# Substitutions in a minibinder against Cmr5

The target was the CRISPR type III-B/RAMP module-associated protein Cmr5 from Thermoactinomyces.

Target sequence: MSNTLDQQRAAYSLKAVDEVKGKVEKKKKDQKWENKGDDYAGYVVNLAGAIRINGLGQALAQLRAAAKDKKKEDPHEWLYQHINSWICKEHQKSRFKGEDDLLRALVRKDRKDYQWAVVETMAFLEWHRKIAVAELKKTEPGSKGEKDGQE

Starting binder sequence: SLFNFLDGILNDDNDDEELVAENLNIGLHLILFHAQVKLDNGVLTVESVERMKEYADMIKQKMKEKGIEVEPEAQLVVDQFLKIRSDFLAQ

Co-folded model of the target and the binder:
Amino acid sequence: MSNTLDQQRAAYSLKAVDEVKGKVEKKKKDQKWENKGDDYAGYVVNLAGAIRINGLGQALAQLRAAAKDKKKEDPHEWLYQHINSWICKEHQKSRFKGEDDLLRALVRKDRKDYQWAVVETMAFLEWHRKIAVAELKKTEPGSKGEKDGQE
Amino acid sequence: SLFNFLDGILNDDNDDEELVAENLNIGLHLILFHAQVKLDNGVLTVESVERMKEYADMIKQKMKEKGIEVEPEAQLVVDQFLKIRSDFLAQ
Repeated sequence: MSNTLDQQRAAYSLKAVDEVKGKVEKKKKDQKWENKGDDYAGYVVNLAGAIRINGLGQALAQLRAAAKDKKKEDPHEWLYQHINSWICKEHQKSRFKGEDDLLRALVRKDRKDYQWAVVETMAFLEWHRKIAVAELKKTEPGSKGEKDGQE
Repeated sequence: SLFNFLDGILNDDNDDEELVAENLNIGLHLILFHAQVKLDNGVLTVESVERMKEYADMIKQKMKEKGIEVEPEAQLVVDQFLKIRSDFLAQ
């Protein structure tokens, strides 16, 4: 049974979100880390708009450049690397298959490849936005305290 | 803004040479993509493109001062920006 492209987008999105959850759980004693999952989800929600307004290359460059912590500990870099991995490594039919770094590859690719990356990144973000919000965004304290994610 | 962000990159005193090199390269990418977006939207101005040129020059000079080799990809980014600038100013 073959998976549709949307199923593959959703599957990779779940994997990426699980990685974020794992990073945050490993550091649960550190209060600075408690909000990084929520921050990541917020960055996911905002990225599609940034791409539409500023273009893919500028949106990704600004995403990477906003990292303030060590790269591996910053949700901005986590999101960049998840987009990079989906486009350059995980997507089986990508025009960017095998590229090491999406941002650098965008400089070298022609207009058709650039536009393909825009369309595919936006399609992935439709799934990733929903999954990241569902799994990582802190719930409103409507029925329970802020630490309870079972609402 | 772009220029405030680029000032931050240029004034970074971080001793981590790899991080500094990466941020300087990211700065060059930002200039290129920002110029392209402004050109595509019909809002690029002589003032803004010349200011972008000044920042590109400052980033390259900072790389030279720190002994950071300008990678072939970074040179491609600069060349693409300079072409946008040259074509825009010639009209």

All structures and binding outcomes here are in silico predictions from a model, not measurements.

## Helices 2 and 4 of the binder

The first design changed His29 to Ile in binder helix 2. Relative to the starting sequence, this made the predicted interaction with the target much stronger. His29 had rested against target Leu103, whereas Ile29 also reached target Arg104 and Val107. A branched hydrocarbon probably suited this largely nonpolar patch better than a polar imidazole ring. Elsewhere, binder Leu19, Asn23 and Ile26 gained contact with target Lys68, Ala65 and Leu103, respectively, while binder Glu22 lost a salt bridge to target Lys71. This design became the parent, the best sequence so far and the basis for further substitutions.

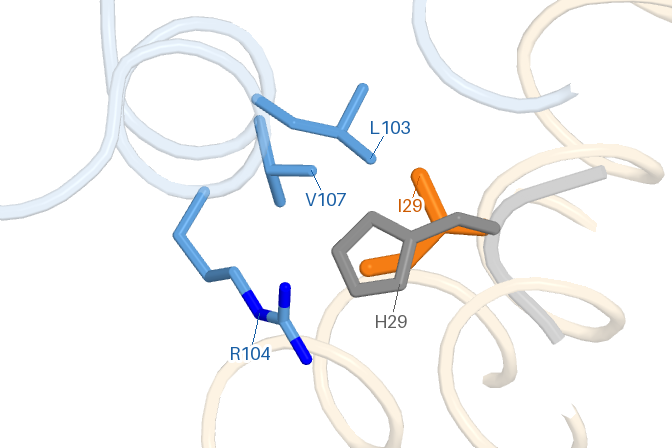
His29 to Ile is shown with the old side chain in gray, the new one in orange, and target Leu103, Arg104 and Val107 in blue. These views use one predicted model apiece and draw its polar contacts as dashes; the text goes by what most predictions agree on, which may be fewer bonds.

For Glu22 to Asp, also in helix 2, the binding prediction was essentially no change. Glu22 had formed salt bridges with target Arg64 and Arg104, and Asp22 kept them while also pairing with Lys71. These flexible basic side chains could apparently accommodate a shorter acid, although the added pairing brought no evident benefit. The parent was retained.

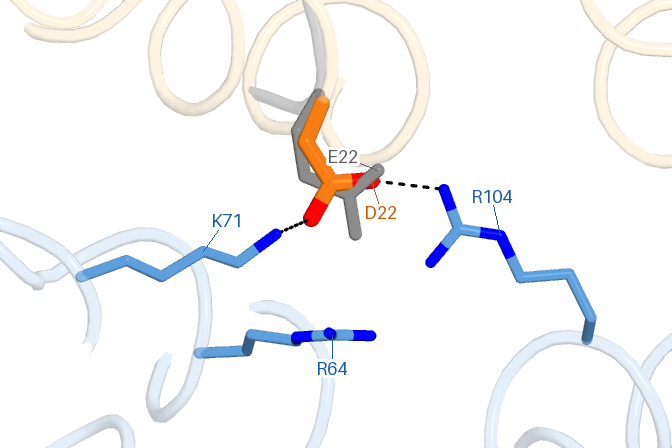
Glu22 to Asp is shown with target Arg64, Lys71 and Arg104.

With Gln80 to Met in helix 4, the binder's modelled hold on the target stayed about the same. Both side chains only grazed target Val107, so the more hydrophobic methionine probably had little surface to bury. Binder Ile29 lost contact with target Val107, and the salt bridge from binder Asp40 to target Arg111 disappeared, suggesting that neither was essential. The substitution was not carried forward.

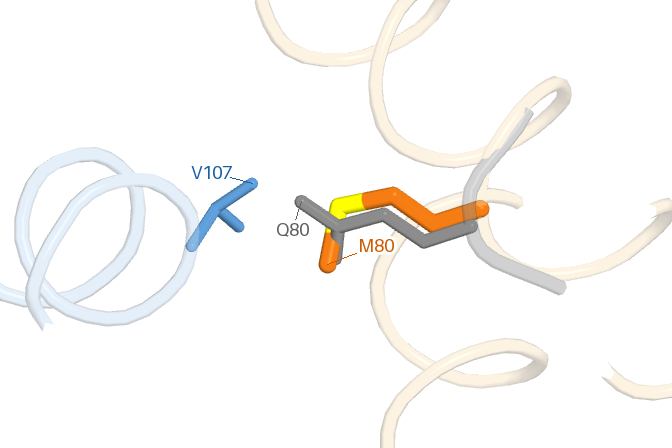
Gln80 to Met is shown beside target Val107.

Changing Asp40 to Trp in helix 2 greatly weakened predicted binding. The salt bridge to target Arg111 gave way to packing against Arg111 and Tyr114, while binder Ile29 and Phe33 lost contact with target Val107 and Gln58, respectively. Because the Met80 design had shed the same salt bridge without penalty, the bulky indole may have done additional harm by disturbing how helix 2 sat on the target. Asp40 was kept.

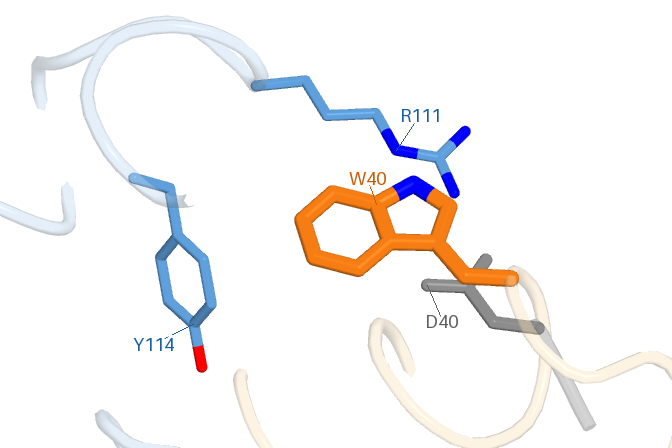
Asp40 to Trp is shown with target Arg111 and Tyr114.

Introduced together, Phe33 to Asp in helix 2 and Glu73 to Lys in helix 4 severely compromised the computed affinity. In the parent, Phe33 lay against target Gly57, Gln58, Leu103, Leu106, Val107 and Tyr114. Binder Glu73 packed against target Arg104 and Arg108, forming a salt bridge with the latter. The altered binder could not be placed reliably, so its contacts were unknown. A carboxylate in a mostly nonpolar pocket and a lysine beside arginines were both plausible liabilities, but this design could not separate them. Neither was kept.

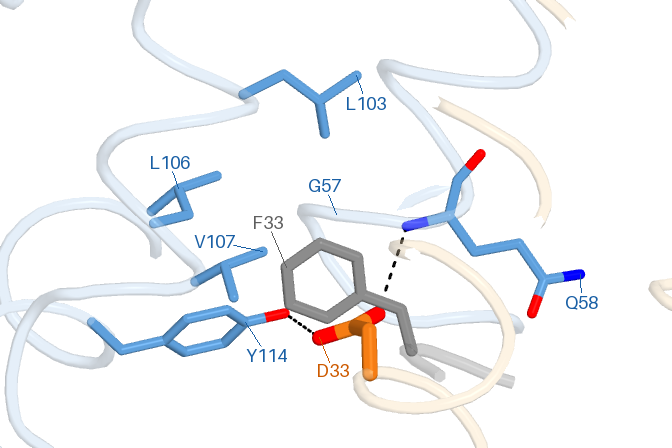
Phe33 to Asp is shown with target Gly57, Gln58, Leu103, Leu106, Val107 and Tyr114.

The predicted effect of Gln80 to Leu on binding was neutral. Leu80 made no persistent contact in place of the glutamine's marginal one with target Val107, and binder Ile29 again lost touch with that valine. Together with the methionine result, this suggested that hydrophobicity at this peripheral position offered little. The parent was unchanged.

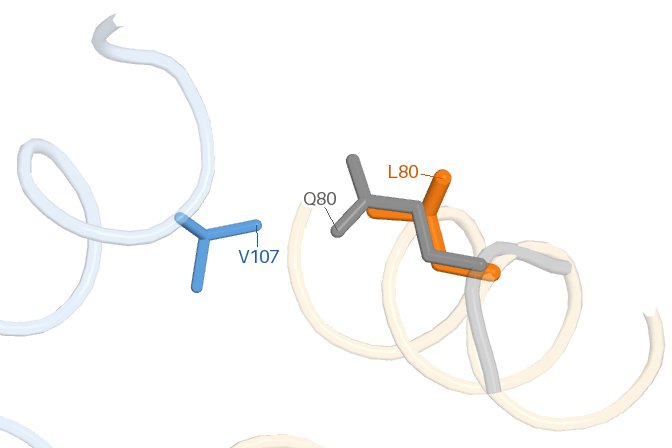
Gln80 to Leu is shown beside target Val107.

## The surface around target Gln62

Relative to the parent, Phe5 to Trp in binder helix 1 made the modelled interaction much weaker. Phe5 had packed against target Gln62 and Ala65. Trp5 preserved those contacts and extended to Ala66, but binder Asn23 lost contact with target Ala65. The larger ring may have fitted poorly against this alanine-bearing helix, although the contacts alone did not explain the size of the loss. Phe5 was retained.

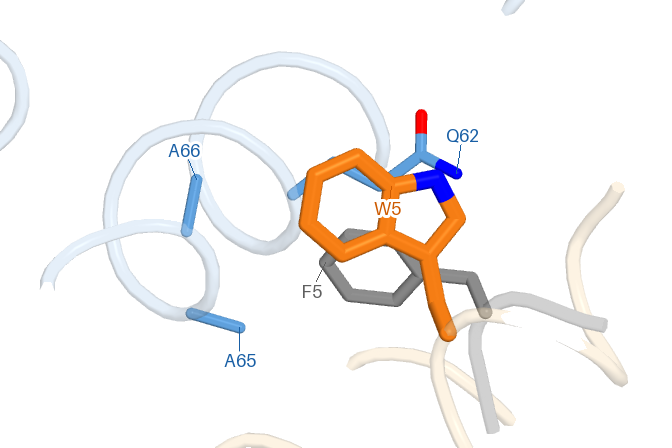
Phe5 to Trp is shown with target Gln62, Ala65 and Ala66.

The binding prediction for Leu30 to Phe in helix 2 was a loss. Both residues lay against target Gln58, Ala61 and Gln62, so the contacts offered no explanation. A rigid ring may simply have matched this surface less well than leucine, which remained in the parent.

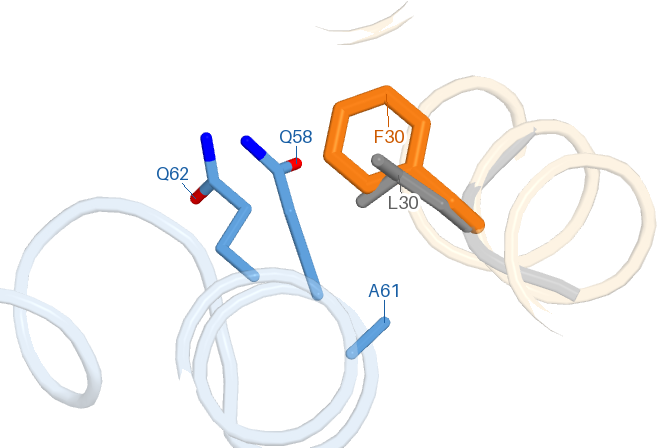
Leu30 to Phe is shown with target Gln58, Ala61 and Gln62.

## Target Val107 and the basic side chains

With Leu76 to Tyr in binder helix 4, the expected grip on the target held steady. Tyrosine packed against target Val107 as leucine had, suggesting room for a larger residue but no reward for it. The salt bridge between binder Asp40 and target Arg111 was again lost without evident cost. The parent kept Leu76.

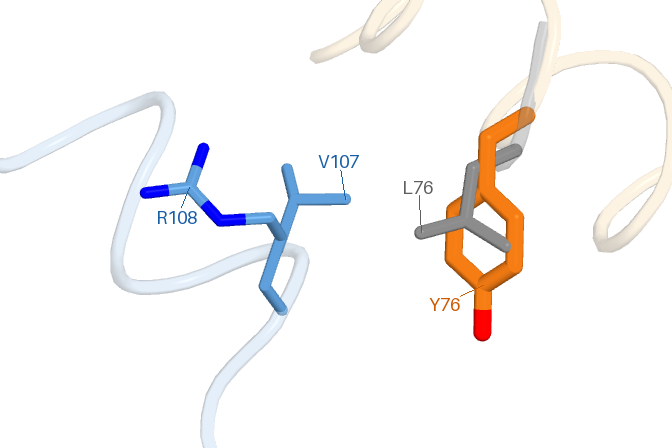
Leu76 to Tyr is shown with target Val107 and Arg108.

Changing Leu19 to Tyr in helix 2 weakened computed binding. Leu19 had leaned on Lys68 in a target loop. Tyr19 contacted both Lys68 and Lys71 and formed a hydrogen bond to the backbone of target Ala67, while binder Asn23 gained a hydrogen bond to target Lys71. These additions did not account for the outcome. One possibility is that hydrogen bonds to a loop failed to repay the cost of displacing water and restricting motion. The substitution was dropped.

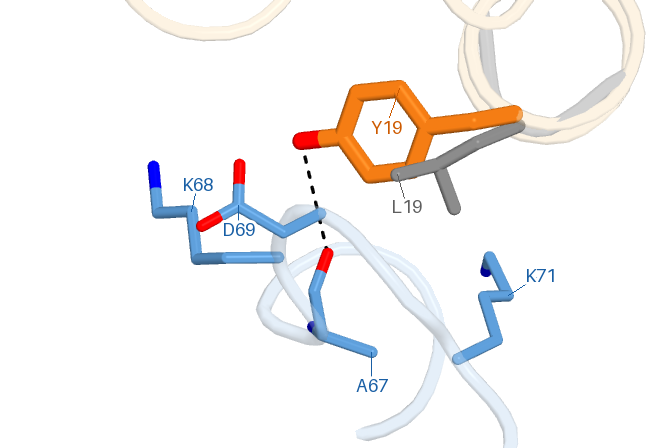
Leu19 to Tyr is shown with target Ala67, Lys68, Asp69 and Lys71.

Introduced into binder helix 4, Glu73 to Trp sharply reduced the predicted affinity. Trp73 still lay against target Arg104, but both the packing and the salt bridge with target Arg108 were gone. This suggested that the position benefited from an acid facing the arginines, consistent with the earlier design containing Lys73. Glu73 stayed.

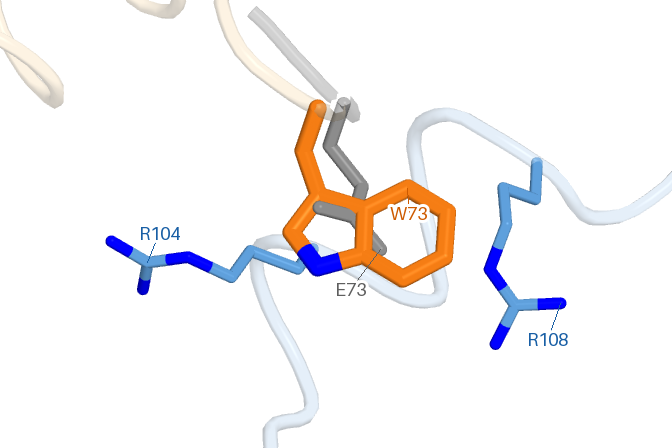
Glu73 to Trp is shown with target Arg104 and Arg108.

The modelled effect of Glu22 to Phe on binding was strongly unfavorable. No dependable arrangement of the complex emerged, so new contacts could not be assigned. Phenylalanine could not reproduce the salt bridges from this helix 2 position to target Arg64 and Arg104, and a bulky nonpolar ring was probably ill suited to such charged surroundings. The parent was retained.

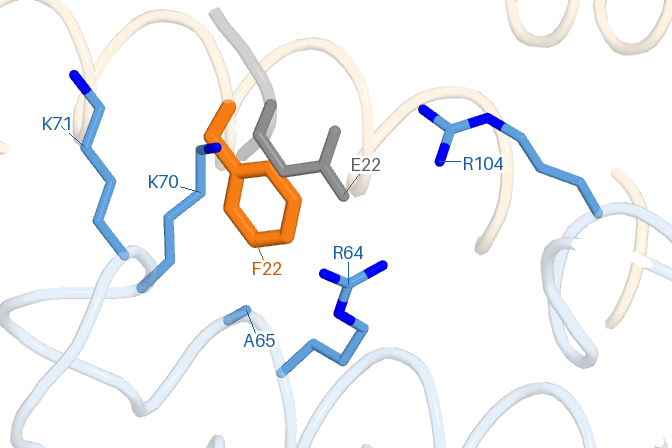
Glu22 to Phe is shown with target Arg64, Ala65, Lys70, Lys71 and Arg104.

## The target segment from Ile53 to Ala66

Compared with the parent, Val37 to His in binder helix 2 made the predicted interaction stronger. Valine had only brushed target Asn54 and Gly55, where a helix gives way to a loop. Histidine packed against both and formed a hydrogen bond to the backbone of target Ile53. Its longer reach and polar ring nitrogens probably let it engage a backbone group that valine could not. Binder Leu19 lost contact with target Lys68 in this model. The design, carrying Ile29 and His37, became the parent.

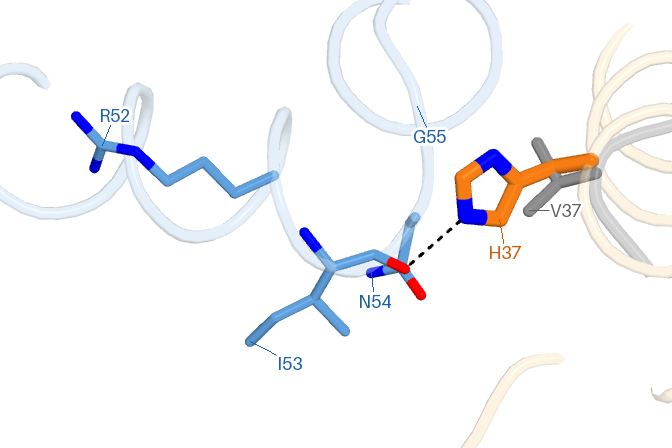
Val37 to His is shown with target Arg52, Ile53, Asn54 and Gly55.

For Phe5 to Tyr in helix 1, the binding prediction was a large loss. In the current parent, Phe5 touched target Gln62, Ala65 and Ala66. Tyr5 retained only Gln62, and binder Ile26 also lost contact with target Ala65. The added hydroxyl may have been hard to accommodate against the alanine methyl groups. Taken with the tryptophan result, this pointed to a site closely matched to a plain phenyl ring, and Phe5 was kept.

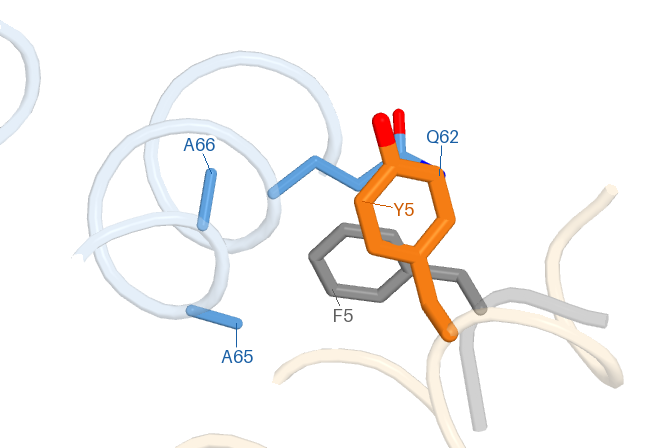
Phe5 to Tyr is shown with target Gln62, Ala65 and Ala66.

## Around target Gln58, Arg64 and Val107

With both Leu2 to Phe in helix 1 and Val77 to Ala in helix 4, the binder's computed hold on the target tightened. Leu2 had lacked a stable target contact, whereas Phe2 packed against target Gln58. Ala77 touched target Val107 as valine had. Nearby, binder Leu76 reached target Arg108, and binder Gln80 formed a hydrogen bond to the Val107 backbone. Binder Phe5 and Ile26 lost contact with target Ala66 and Ala65, respectively. The new ring may have added useful packing, or the smaller alanine may have let helix 4 settle closer, but neither substitution was tested alone. Both passed into the new parent.

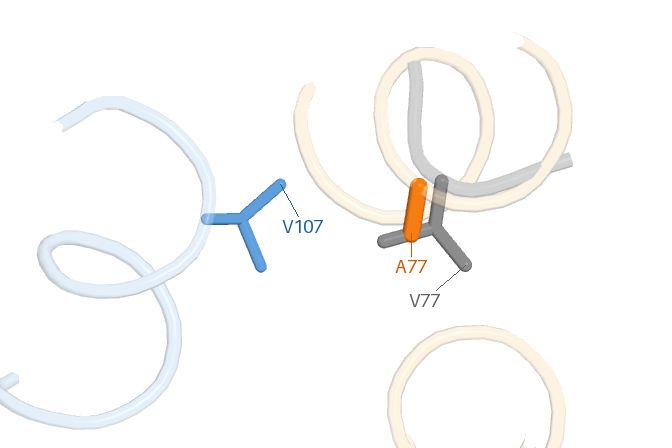
Val77 to Ala is shown beside target Val107.

Combining Glu22 to Arg with Leu30 to Tyr, both in helix 2, left predicted binding about as it was. Arg22 gave up the salt bridges to target Arg64 and Arg104 and packed against Arg64, bringing like charges close. It also formed a hydrogen bond to the Arg64 backbone and a salt bridge with target Glu77. Tyr30 kept the leucine's contacts with target Gln58, Ala61 and Gln62 and added a hydrogen bond to Gln58.

Elsewhere, binder His37 gained a hydrogen bond to the backbone of target Asn54, binder Phe2 and Phe33 lost contact with target Gln58, and binder Ile29 parted from target Arg104. Gains and losses may have cancelled, with the new side chains making polar bonds unavailable to phenylalanine at either position. Their separate effects remained unknown, and neither was carried forward.

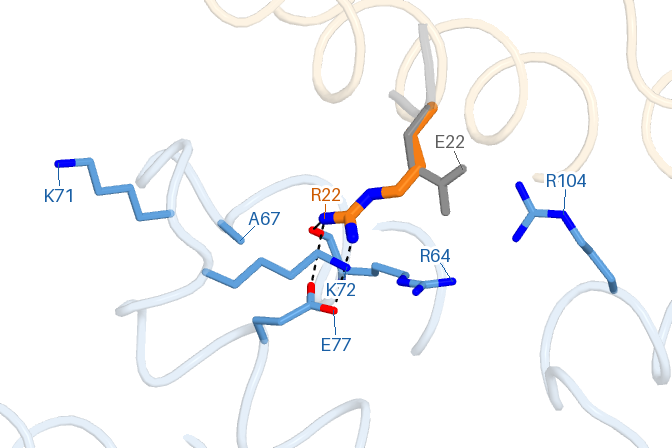
Glu22 to Arg is shown with target Arg64, Ala67, Lys71, Lys72, Glu77 and Arg104.

## The whole interface

The best design overall carried Leu2 to Phe, His29 to Ile, Val37 to His and Val77 to Ala. Its interface was modelled with confidence, and its predicted binding was far stronger than that of the starting binder.

Final binder sequence: SFFNFLDGILNDDNDDEELVAENLNIGLILILFHAQHKLDNGVLTVESVERMKEYADMIKQKMKEKGIEVEPEAQLAVDQFLKIRSDFLAQ

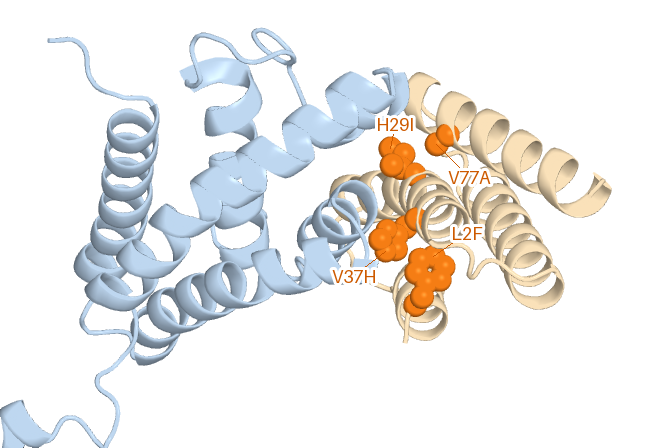
The final complex is shown with the target in pale blue, the binder in pale orange, and the side chains that differ from the start as orange spheres.

Against Cmr5, the predictions favored a nonpolar core on binder helix 2, with Ile29 against target Leu103 and Val107, Leu30 against Ala61 and Gln62, and Phe33 among Gly57, Leu106 and Tyr114. The case for Phe33 rested on its contacts and a paired substitution. On helix 1, they strongly preferred phenylalanine to tyrosine or tryptophan at position 5. Binder Phe2 and Ala77 were favored as a pair.

Around this core, the predictions favored polar binder residues: histidine at position 37 to reach the target backbone, and acids at positions 40 and 73 facing target Arg111 and Arg108. Position 22 accepted either acid, and also arginine when accompanied by Tyr30. Positions 76 and 80 tolerated the substitutions tried without benefit. The changes to avoid, according to the predictions, were large aromatic residues in place of the charges at positions 22, 40 and 73, tyrosine at 19, phenylalanine at 30, the larger rings at 5, and Asp33 combined with Lys73.